# Fitting a nanobody to an aspartate kinase surface

This site on an aspartate kinase from Actinomycetaceae poses a mixed chemical problem. Its alanines and glycines offer little side chain to grip, while the lysines, arginine and glutamates around them are charged, flexible and at home in water. A binder has to complement both kinds of surface at once.

Target sequence: MSSYSDFDLALSKLHPHMYGKYVFLSERDGLPAGLEPFAQIREEEGLTSIVPLEQAKAAGLAAGKRIYRRITLDCDVSLEETGLTFTVASQLASQSIPCNVLSGLHHDHLMVPAARAQEAISLLEQLSQQAKGWLQY

Starting nanobody (VHH): QLQLVESGGGLVQPGGSLRLSCEASGFIFSLIDSYWYRQAPGKQRELVAYISSDGRTNYADSVKGRFTISRDNAKNTVYLQMNSLRPEDTAIYYCVTIEYDEDEVQDYWGKGTPVTVSS

Predicted structure:
């Protein structure tokens, strides 16, 4: 478990930023050439790829897909941190916002439904402001 | 009331040409992206050509250099010019258009127009 002060500090500096639109693709034989995914996960059913919506459109792979927006948390956190992802995911879950968390070496990235992305940003900003209040006491 | 009507299909010899048309009604045409797909008997549907609302294009490798997709916004129509046709191009050709809401991509399909390339 990470130290309590490290967790509160990270939360106070969450700085969520909304980026572009993405779709999830599942390809047994890998992603078609010419696409540049944001992230990939190899699963037994195939290669899951998260690709920018415009690339999927040009490749004819966008029809019928759900559209997600990426929210990147600007704070740089250790992969061994143990409370931040739970707190972030719990806040979004409290409003029934689906949240797919991708933990990179430097940042957590949240894939949320495009229609709920602005609400998700607002909730995360409120959470971050609460943490700033805690640190002043 | 959203409708896609394909025309221009038919029988043609190898090496010949056809021009397919797809008239879209009920859409805000300047805002939609369009595709041509084809499906040969016993095969899965495949992308043939794509044109975005702002005119960017992409083609399947099997048709690149032979087929040209274009659009005429004044007539709400997408075209597929097919040159140097081969027996392998025999299929039902579908016009497809895409609309977006915030959460998903919605696609609309025409009924298809058959193309037969035979010697």
């Amino acid at each position: 478990m990470s130290s309590y002060s490290d967790f509160d500090l990270a939360l106070s500096k969450l700085h969520p930023h909304m980026y572009g639109k993405y779709v999830f693709l599942s390809e047994r034989d890998g992603l078609p050439a010419g696409l540049e995914p944001f992230a990939q996960i190899r699963e037994e059913e195939g290669l899951t790829s998260i690709v920018p919506l415009e690339q999927a459109k040009a490749a004819g792979l966008a029809a019928g897909k759900r559209i997600y927006r990426r929210i990147t948390l600007d704070c740089d956190v250790s992969l061994e941190e143990t409370g931040l992802t739970f707190t972030v995911a719990s806040q979004l879950a409290s409003q029934s916002i689906p949240c797919n968390v991708l933990s990179g070496l430097h940042h957590d990235h949240l894939m949320v439904p495009a229609a709920r992305a602005q609400e998700a940003i607002s909730l995360l900003e409120q959470l971050s402001q609460q943490a700033k209040g805690w640190l002043q006491y | 009331q959203l409708q896609l009507v394909e025309s221009g299909g038919g029988l043609v010899q190898p090496g010949g040409s056809l021009r397919l048309s797809c008239e879209a009604s009920g859409f805000i045409f300047s805002l939609i992206d369009s595709y041509w797909y084809r499906q040969a008997p016993g095969k899965q549907r495949e992308l043939v050509a794509y044109i975005s609302s702002d005119g960017r294009t992409n083609y399947a490798d099997s048709v690149k250099g032979r087929f040209t997709i274009s659009r005429d916004n004044a007539k709400n129509t997408v075209y597929l010019q097919m040159n140097s046709l081969r027996p392998e191009d025999t299929a039902i050709y579908y016009c497809v258009t895409i609309e977006y809401d915030e959460d998903e991509v919605q696609d609309y399909w025409g009924k298809g127009t058959p193309v037969t390339v035979s010697s």

Numbering runs sequentially along each chain and follows no antibody scheme. Every structure and binding outcome here is computed, with none measured in an experiment.

At the start, the binder's CDR1 and CDR2 loops meet the end of a target helix at K57 and A58. CDR3 follows the target's loop and strand from A62 to I67 and reaches A115. Each mutant is built on the running best and compared with it, and its swaps carry forward only if it ranks higher.

## The helix end and the adjoining strand

Q: Judge the Y35W/V105I mutant: does predicted binding to the target drop?

A: No, it climbs, and both swaps carry forward. In CDR1, W35 keeps the tyrosine's hydrogen bond to the target's K57 backbone but rests against K57 instead of G60. In CDR3, the larger I105 keeps the backbone bonds to target G64 and K65 and the contacts with A62 and I67, while trading A63 for packing against K65. This mutant alone cannot assign credit to either swap.

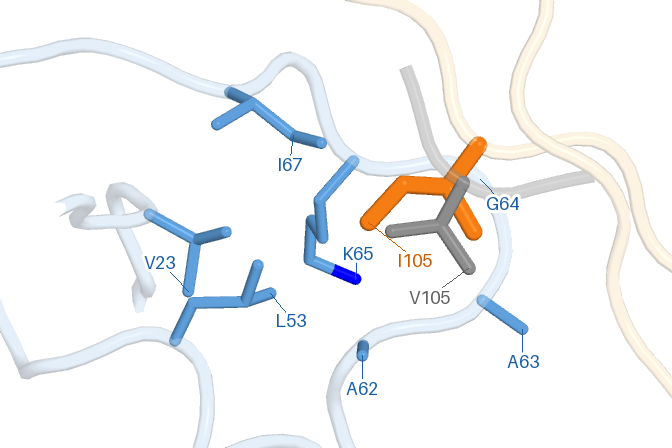
V105I among target V23, L53, A62 to K65 and I67, with the old side chain gray, the new one orange and target residues blue. The close-ups each come from a single predicted structure, whose polar contacts are dashed; the text follows the consensus of the predictions, so the two can differ.

Q: True or false: N58S/D107G is predicted to bind less tightly than the running best.

A: False; it is predicted to bind more tightly and becomes the running best. In CDR2, S58 loses the asparagine's hydrogen bond to the target's A58 backbone, and in CDR3, G107 only grazes target A63, where the aspartate packs. Binder D103 gains a bond to the target's A115 backbone but loses its R66 salt bridge and I67 packing. These contacts do not readily explain the gain.

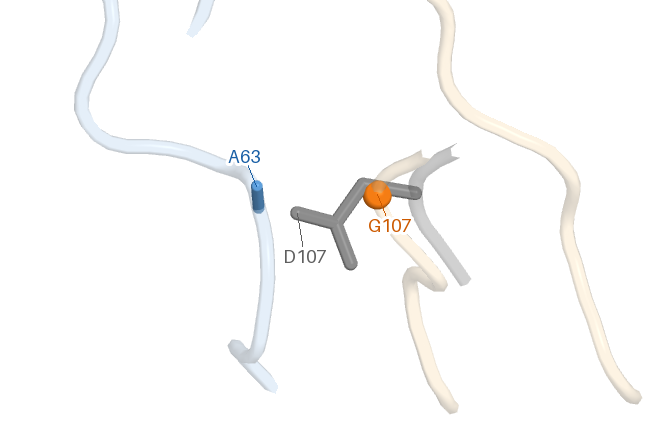
D107G beside target A63.

Q: What's the verdict on D103E/E104Y?

A: Unfavourable, with far weaker predicted binding. In CDR3, the longer E103 keeps the backbone bond to target I67 and contact with A115. It loses the aspartate's packing against R66, P113 and A114 and its bonds to the A114 and A115 backbones. Binder Y104 meets target G64, whereas the glutamate only brushes K65. Either swap could contribute.

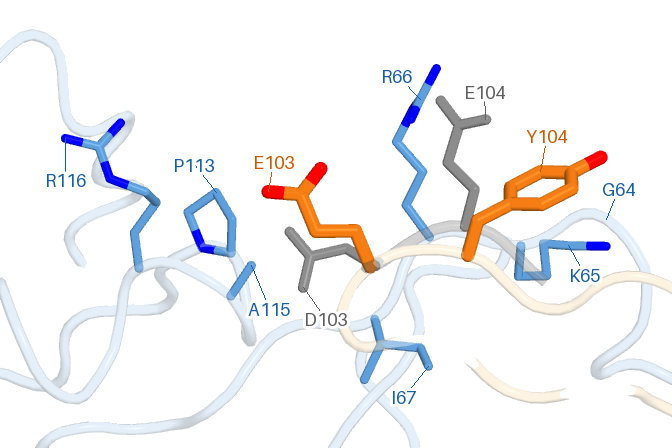
D103E/E104Y with target G64 to I67, P113, A115 and R116.

Q: Describe the change in predicted affinity resulting from I105V.

A: Predicted affinity falls sharply. In the running best, I105 nestles among target A62, A63, K65 and I67. With valine, one carbon smaller, the binder cannot be placed reliably, so there are no new contacts to compare. The extra carbon plausibly helps fill this nonpolar hollow.

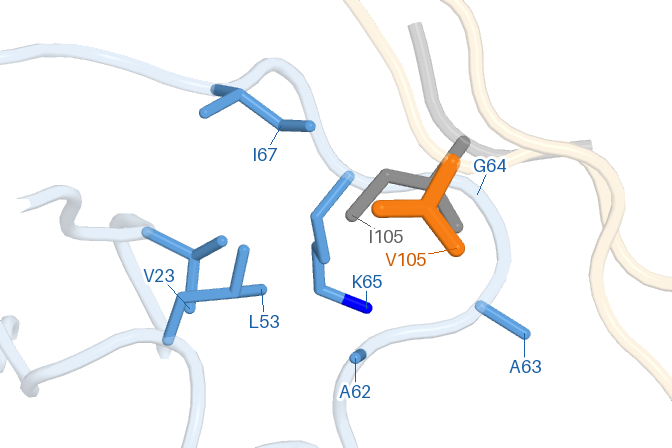
I105V among target V23, L53, A62 to K65 and I67.

Q: Does W35Y strengthen the binder's predicted hold on the target?

A: Yes, modelled binding strengthens, and Y35 joins S58, I105 and G107 in the running best. Tyrosine keeps both the backbone hydrogen bond and the packing at target K57 and adds contact with G60, suggesting that its smaller ring suits the helix end better. Binder D103 also regains its R66 salt bridge and I67 packing, while losing P113 contact and the A115 backbone bond.

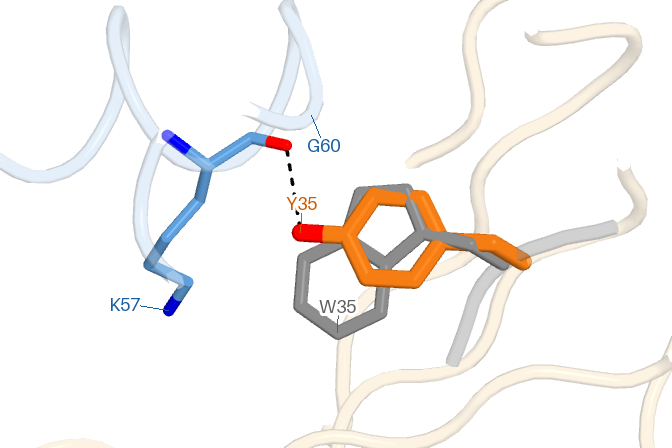
W35Y beside target K57 and G60.

## The CDR3 contacts and the aromatic patch

Q: Would R56N/D103Y likely compromise the binder's hold?

A: Yes, the predicted hold is much weaker. In CDR2, R56 forms a salt bridge with target E54, though it lies near the like charge of K57; N56 makes no lasting contact. Binder Y103 keeps the I67 backbone bond but loses the salt bridge to target R66. Two charge pairs vanish together, so their costs cannot be separated.

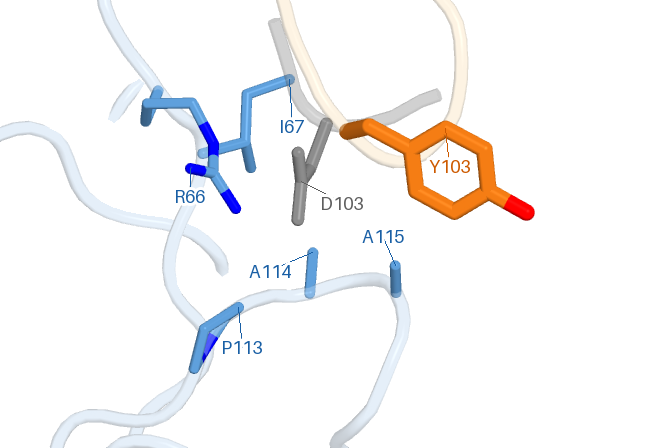
D103Y with target R66, I67 and P113 to A115.

Q: Judge the Y100A/I105F mutant: does predicted binding drop?

A: Yes, it drops steeply, and no dependable binding arrangement emerges. In CDR3, alanine cannot supply Y100's hydrogen bond to target K57 or match its reach toward I67. Phenylalanine may also crowd the space that I105 occupies between target A62 and I67.

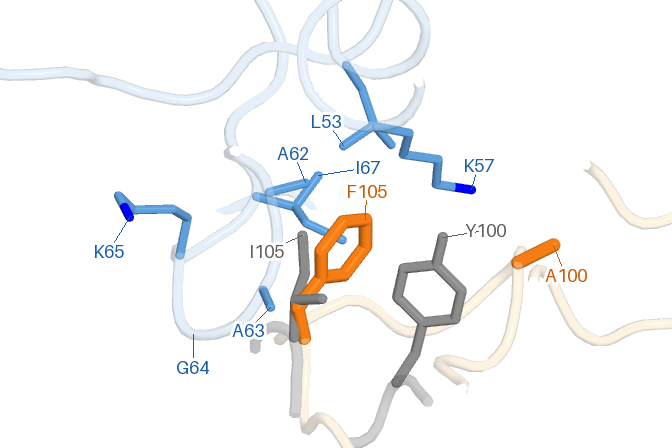
Y100A/I105F with target L53, K57, A62 to K65 and I67.

Q: True or false: I105V, now alongside Y35, is expected to bind less tightly than the running best.

A: True; it is expected to bind far less tightly. V105 keeps the backbone bonds, still meets target A62 and I67, and even adds A63. However, binder I98 loses contact with A63, and D103 stops packing against target R66 and I67. Isoleucine may therefore help seat the whole CDR3 loop.

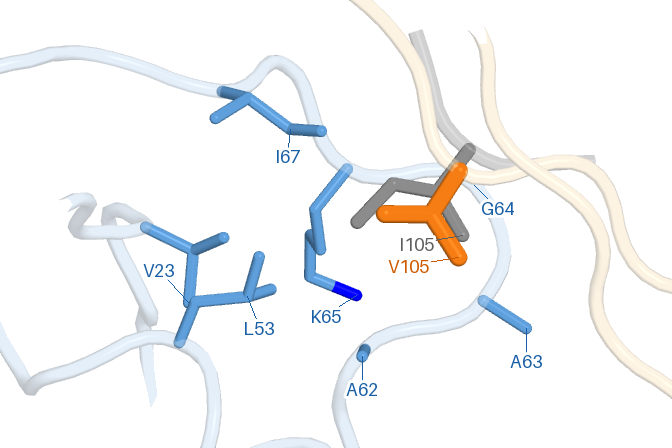
I105V with target V23, L53, A62 to K65 and I67.

Q: What's the verdict on Y35W/Y50H?

A: Unfavourable, with weaker predicted binding. W35 keeps its bond to the target's K57 backbone but gives up G60. In CDR2, H50 lies against target K57 and A58, as the tyrosine does. The result fits the earlier preference for Y35 and leaves the histidine's own effect uncertain.

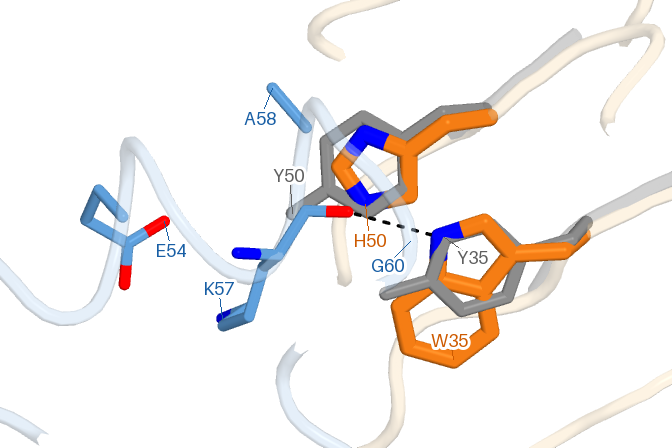
Y35W/Y50H beside target E54, K57, A58 and G60.

Q: Describe the change in predicted affinity resulting from Y50V/I105V.

A: Predicted affinity falls a long way, and the binder's placement becomes uncertain. The swaps remove the ring covering target K57 and A58 and shorten the side chain between A62 and I67. Since I105V is very costly alone, the share owed to Y50V is unknown.

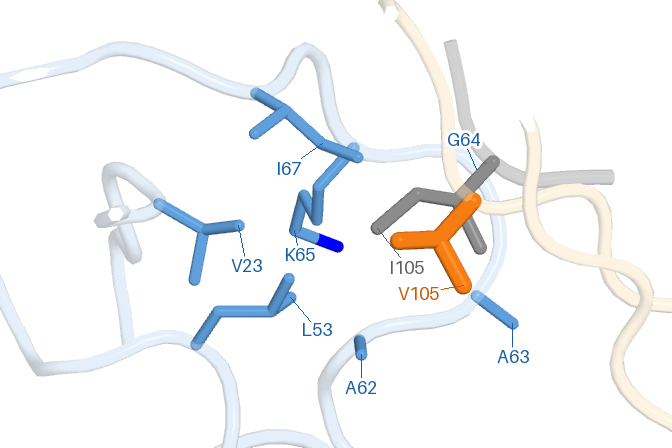
I105V near target V23, L53, A62 to K65 and I67.

Q: Does Y50F/D103T strengthen the predicted hold?

A: No, modelled binding gets much weaker. F50 retains the ring contacts with target K57 and A58. Neutral T103 keeps only the I67 backbone bond, losing the R66 salt bridge and all the aspartate's packing. The contacts point toward position 103, without excluding a role for Y50's missing hydroxyl.

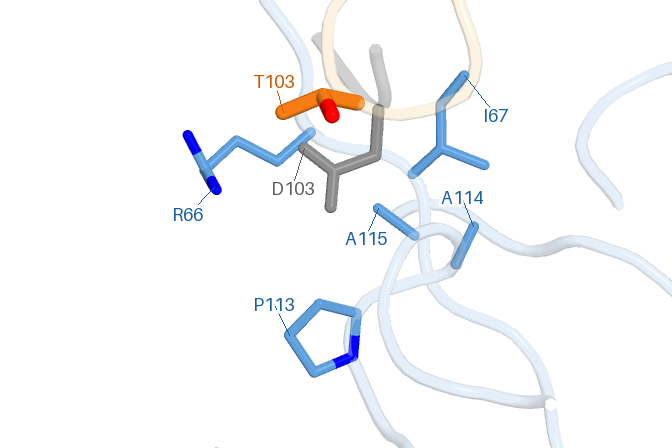
D103T with target R66, I67 and P113 to A115.

Q: Would Y35F likely compromise the binder's hold?

A: Yes, the predicted loss is large, with no reliably docked complex. The swap removes only a hydroxyl, the likely donor in Y35's hydrogen bond to the target's K57 backbone. Tryptophan can donate through its ring NH and phenylalanine has no equivalent, so a need for this bond fits all three residues.

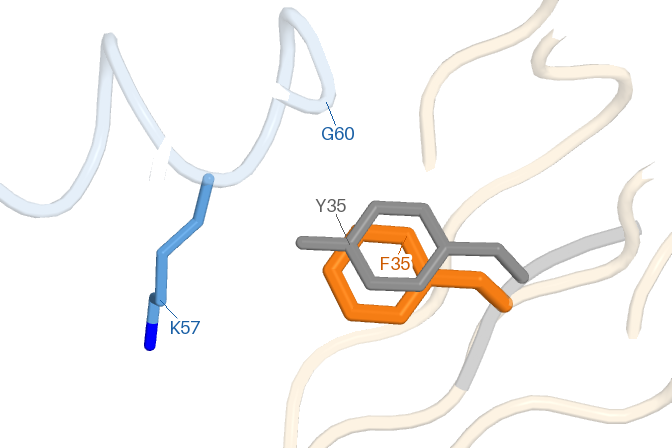
Y35F beside target K57 and G60.

Q: Judge the Y50F/I105V mutant: does predicted binding drop?

A: Yes, it drops heavily. F50 and V105 preserve their predecessors' contacts, but the rest of CDR3 shifts. Binder Y100 moves its packing from target I67 to K57, and D103 exchanges R66 and I67 packing for bonds to the A114 and A115 backbones. I105V alone could account for the result.

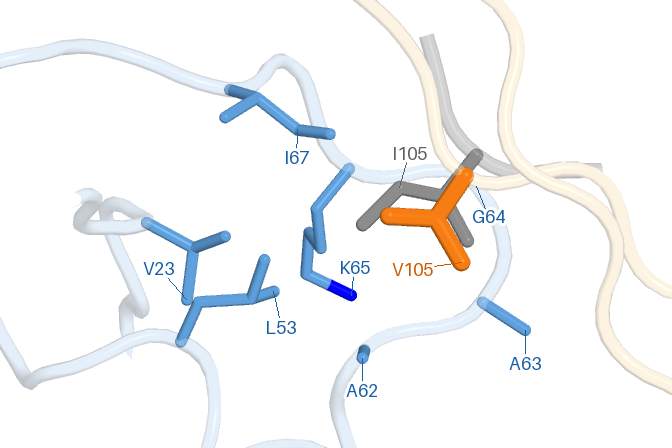
I105V amid target V23, L53, A62 to K65 and I67.

Q: True or false: Y50F/Y100A is predicted to bind less tightly than the running best.

A: True; predicted binding is far weaker, and the modelled complex is too uncertain to read. The binder loses a hydroxyl at position 50 and the Y100 side chain that links target K57 and I67. Both mutants containing Y100A fare badly, suggesting that this link matters, but neither isolates it.

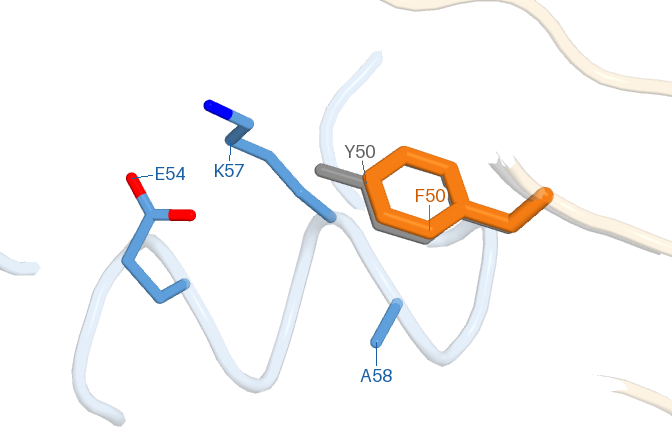
Y50F, laid onto the running best's pose, beside target E54, K57 and A58.

## Around the target's R66, I67 and K57

Q: What's the verdict on Y50F/D103E?

A: Unfavourable: predicted binding is much weaker. F50 still covers target K57 and A58. E103 keeps the negative charge yet loses the salt bridge to target R66 and the surrounding packing, leaving only the I67 backbone bond. Side-chain length seems to matter here, although Y50F may contribute.

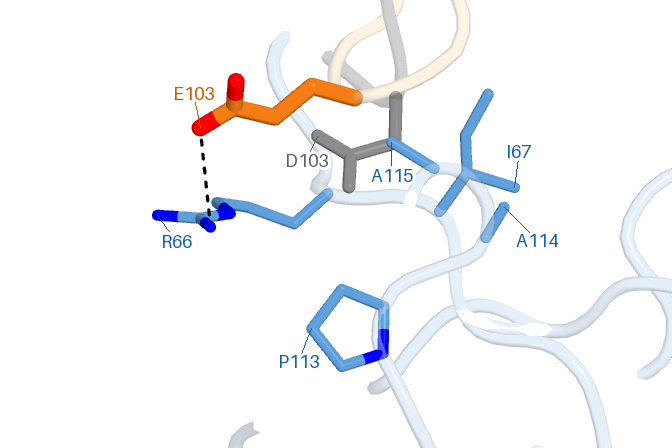
D103E with target R66, I67 and P113 to A115.

Q: Describe the change in predicted affinity resulting from I105L.

A: Predicted affinity falls sharply. Leucine keeps isoleucine's contacts and also reaches target K57. Meanwhile, binder Y100 loses its K57 hydrogen bond, and D103 loses packing against target R66 and I67. The two side chains are equal in size, so the different branch point probably disturbs their neighbours.

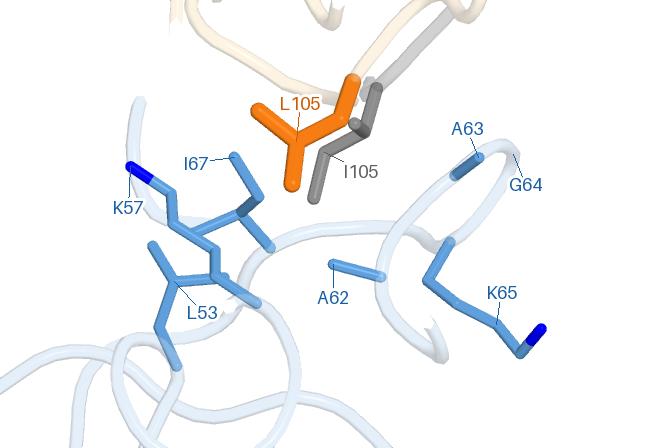
I105L among target L53, K57, A62 to K65 and I67.

Q: Does D103W strengthen the predicted hold?

A: No, computed binding gets far weaker. W103 keeps the backbone bond to target I67 and contact with A115, but loses the R66 salt bridge and the other packing. New contacts between binder E102 and target A115 do not compensate. As with the other swaps here, a short acid appears to fit best.

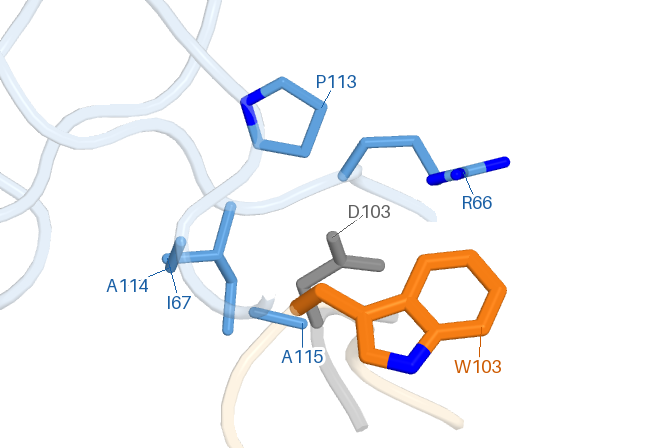
D103W with target R66, I67 and P113 to A115.

Q: Would D33I likely compromise the binder's hold?

A: Yes, the predicted hold weakens greatly, and no trustworthy placement remains. In CDR1, D33 rests against target K57 and forms a salt bridge with it. Isoleucine cannot pair with that charge, which probably makes the lysine costly to bury.

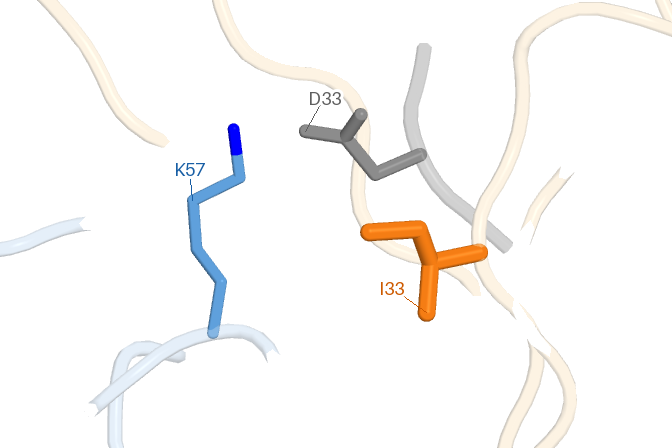
D33I beside target K57.

## The whole interface

The best design overall is the one reached with W35Y, which differs from the start by N58S/V105I/D107G. Its predicted binding is far better than the start's, and its interface is modelled with moderate confidence.

Final sequence: QLQLVESGGGLVQPGGSLRLSCEASGFIFSLIDSYWYRQAPGKQRELVAYISSDGRTSYADSVKGRFTISRDNAKNTVYLQMNSLRPEDTAIYYCVTIEYDEDEIQGYWGKGTPVTVSS

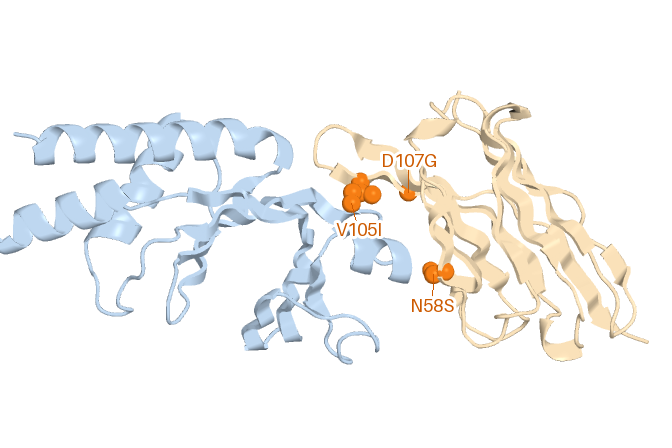
The final complex, with the target pale blue, the binder pale orange and the side chains that differ from the start as orange spheres.

Around the target's K57, the predictions favour an acid at binder position 33 and an aromatic hydrogen-bond donor at 35, with tyrosine ahead of tryptophan. Binder Y50, R56 and Y100 surround the same helix and are sensible to keep, although none is tested alone. Framework Y37 adds a bond to the target's G60 backbone.

Along the target's strand, the predictions favour backbone pairing supported by closely fitted side chains: aspartate at binder position 103 beside target R66, and isoleucine at 105 between target A62 and I67. The small binder residues S58 and G107 are favoured as a pair, for reasons that remain unclear.

The changes to avoid are a nonpolar replacement for the acid at 33, loss of the donor at 35, a longer or neutral residue at 103, and a different size or branching at 105. Even conservative swaps can carry a large predicted cost on this surface.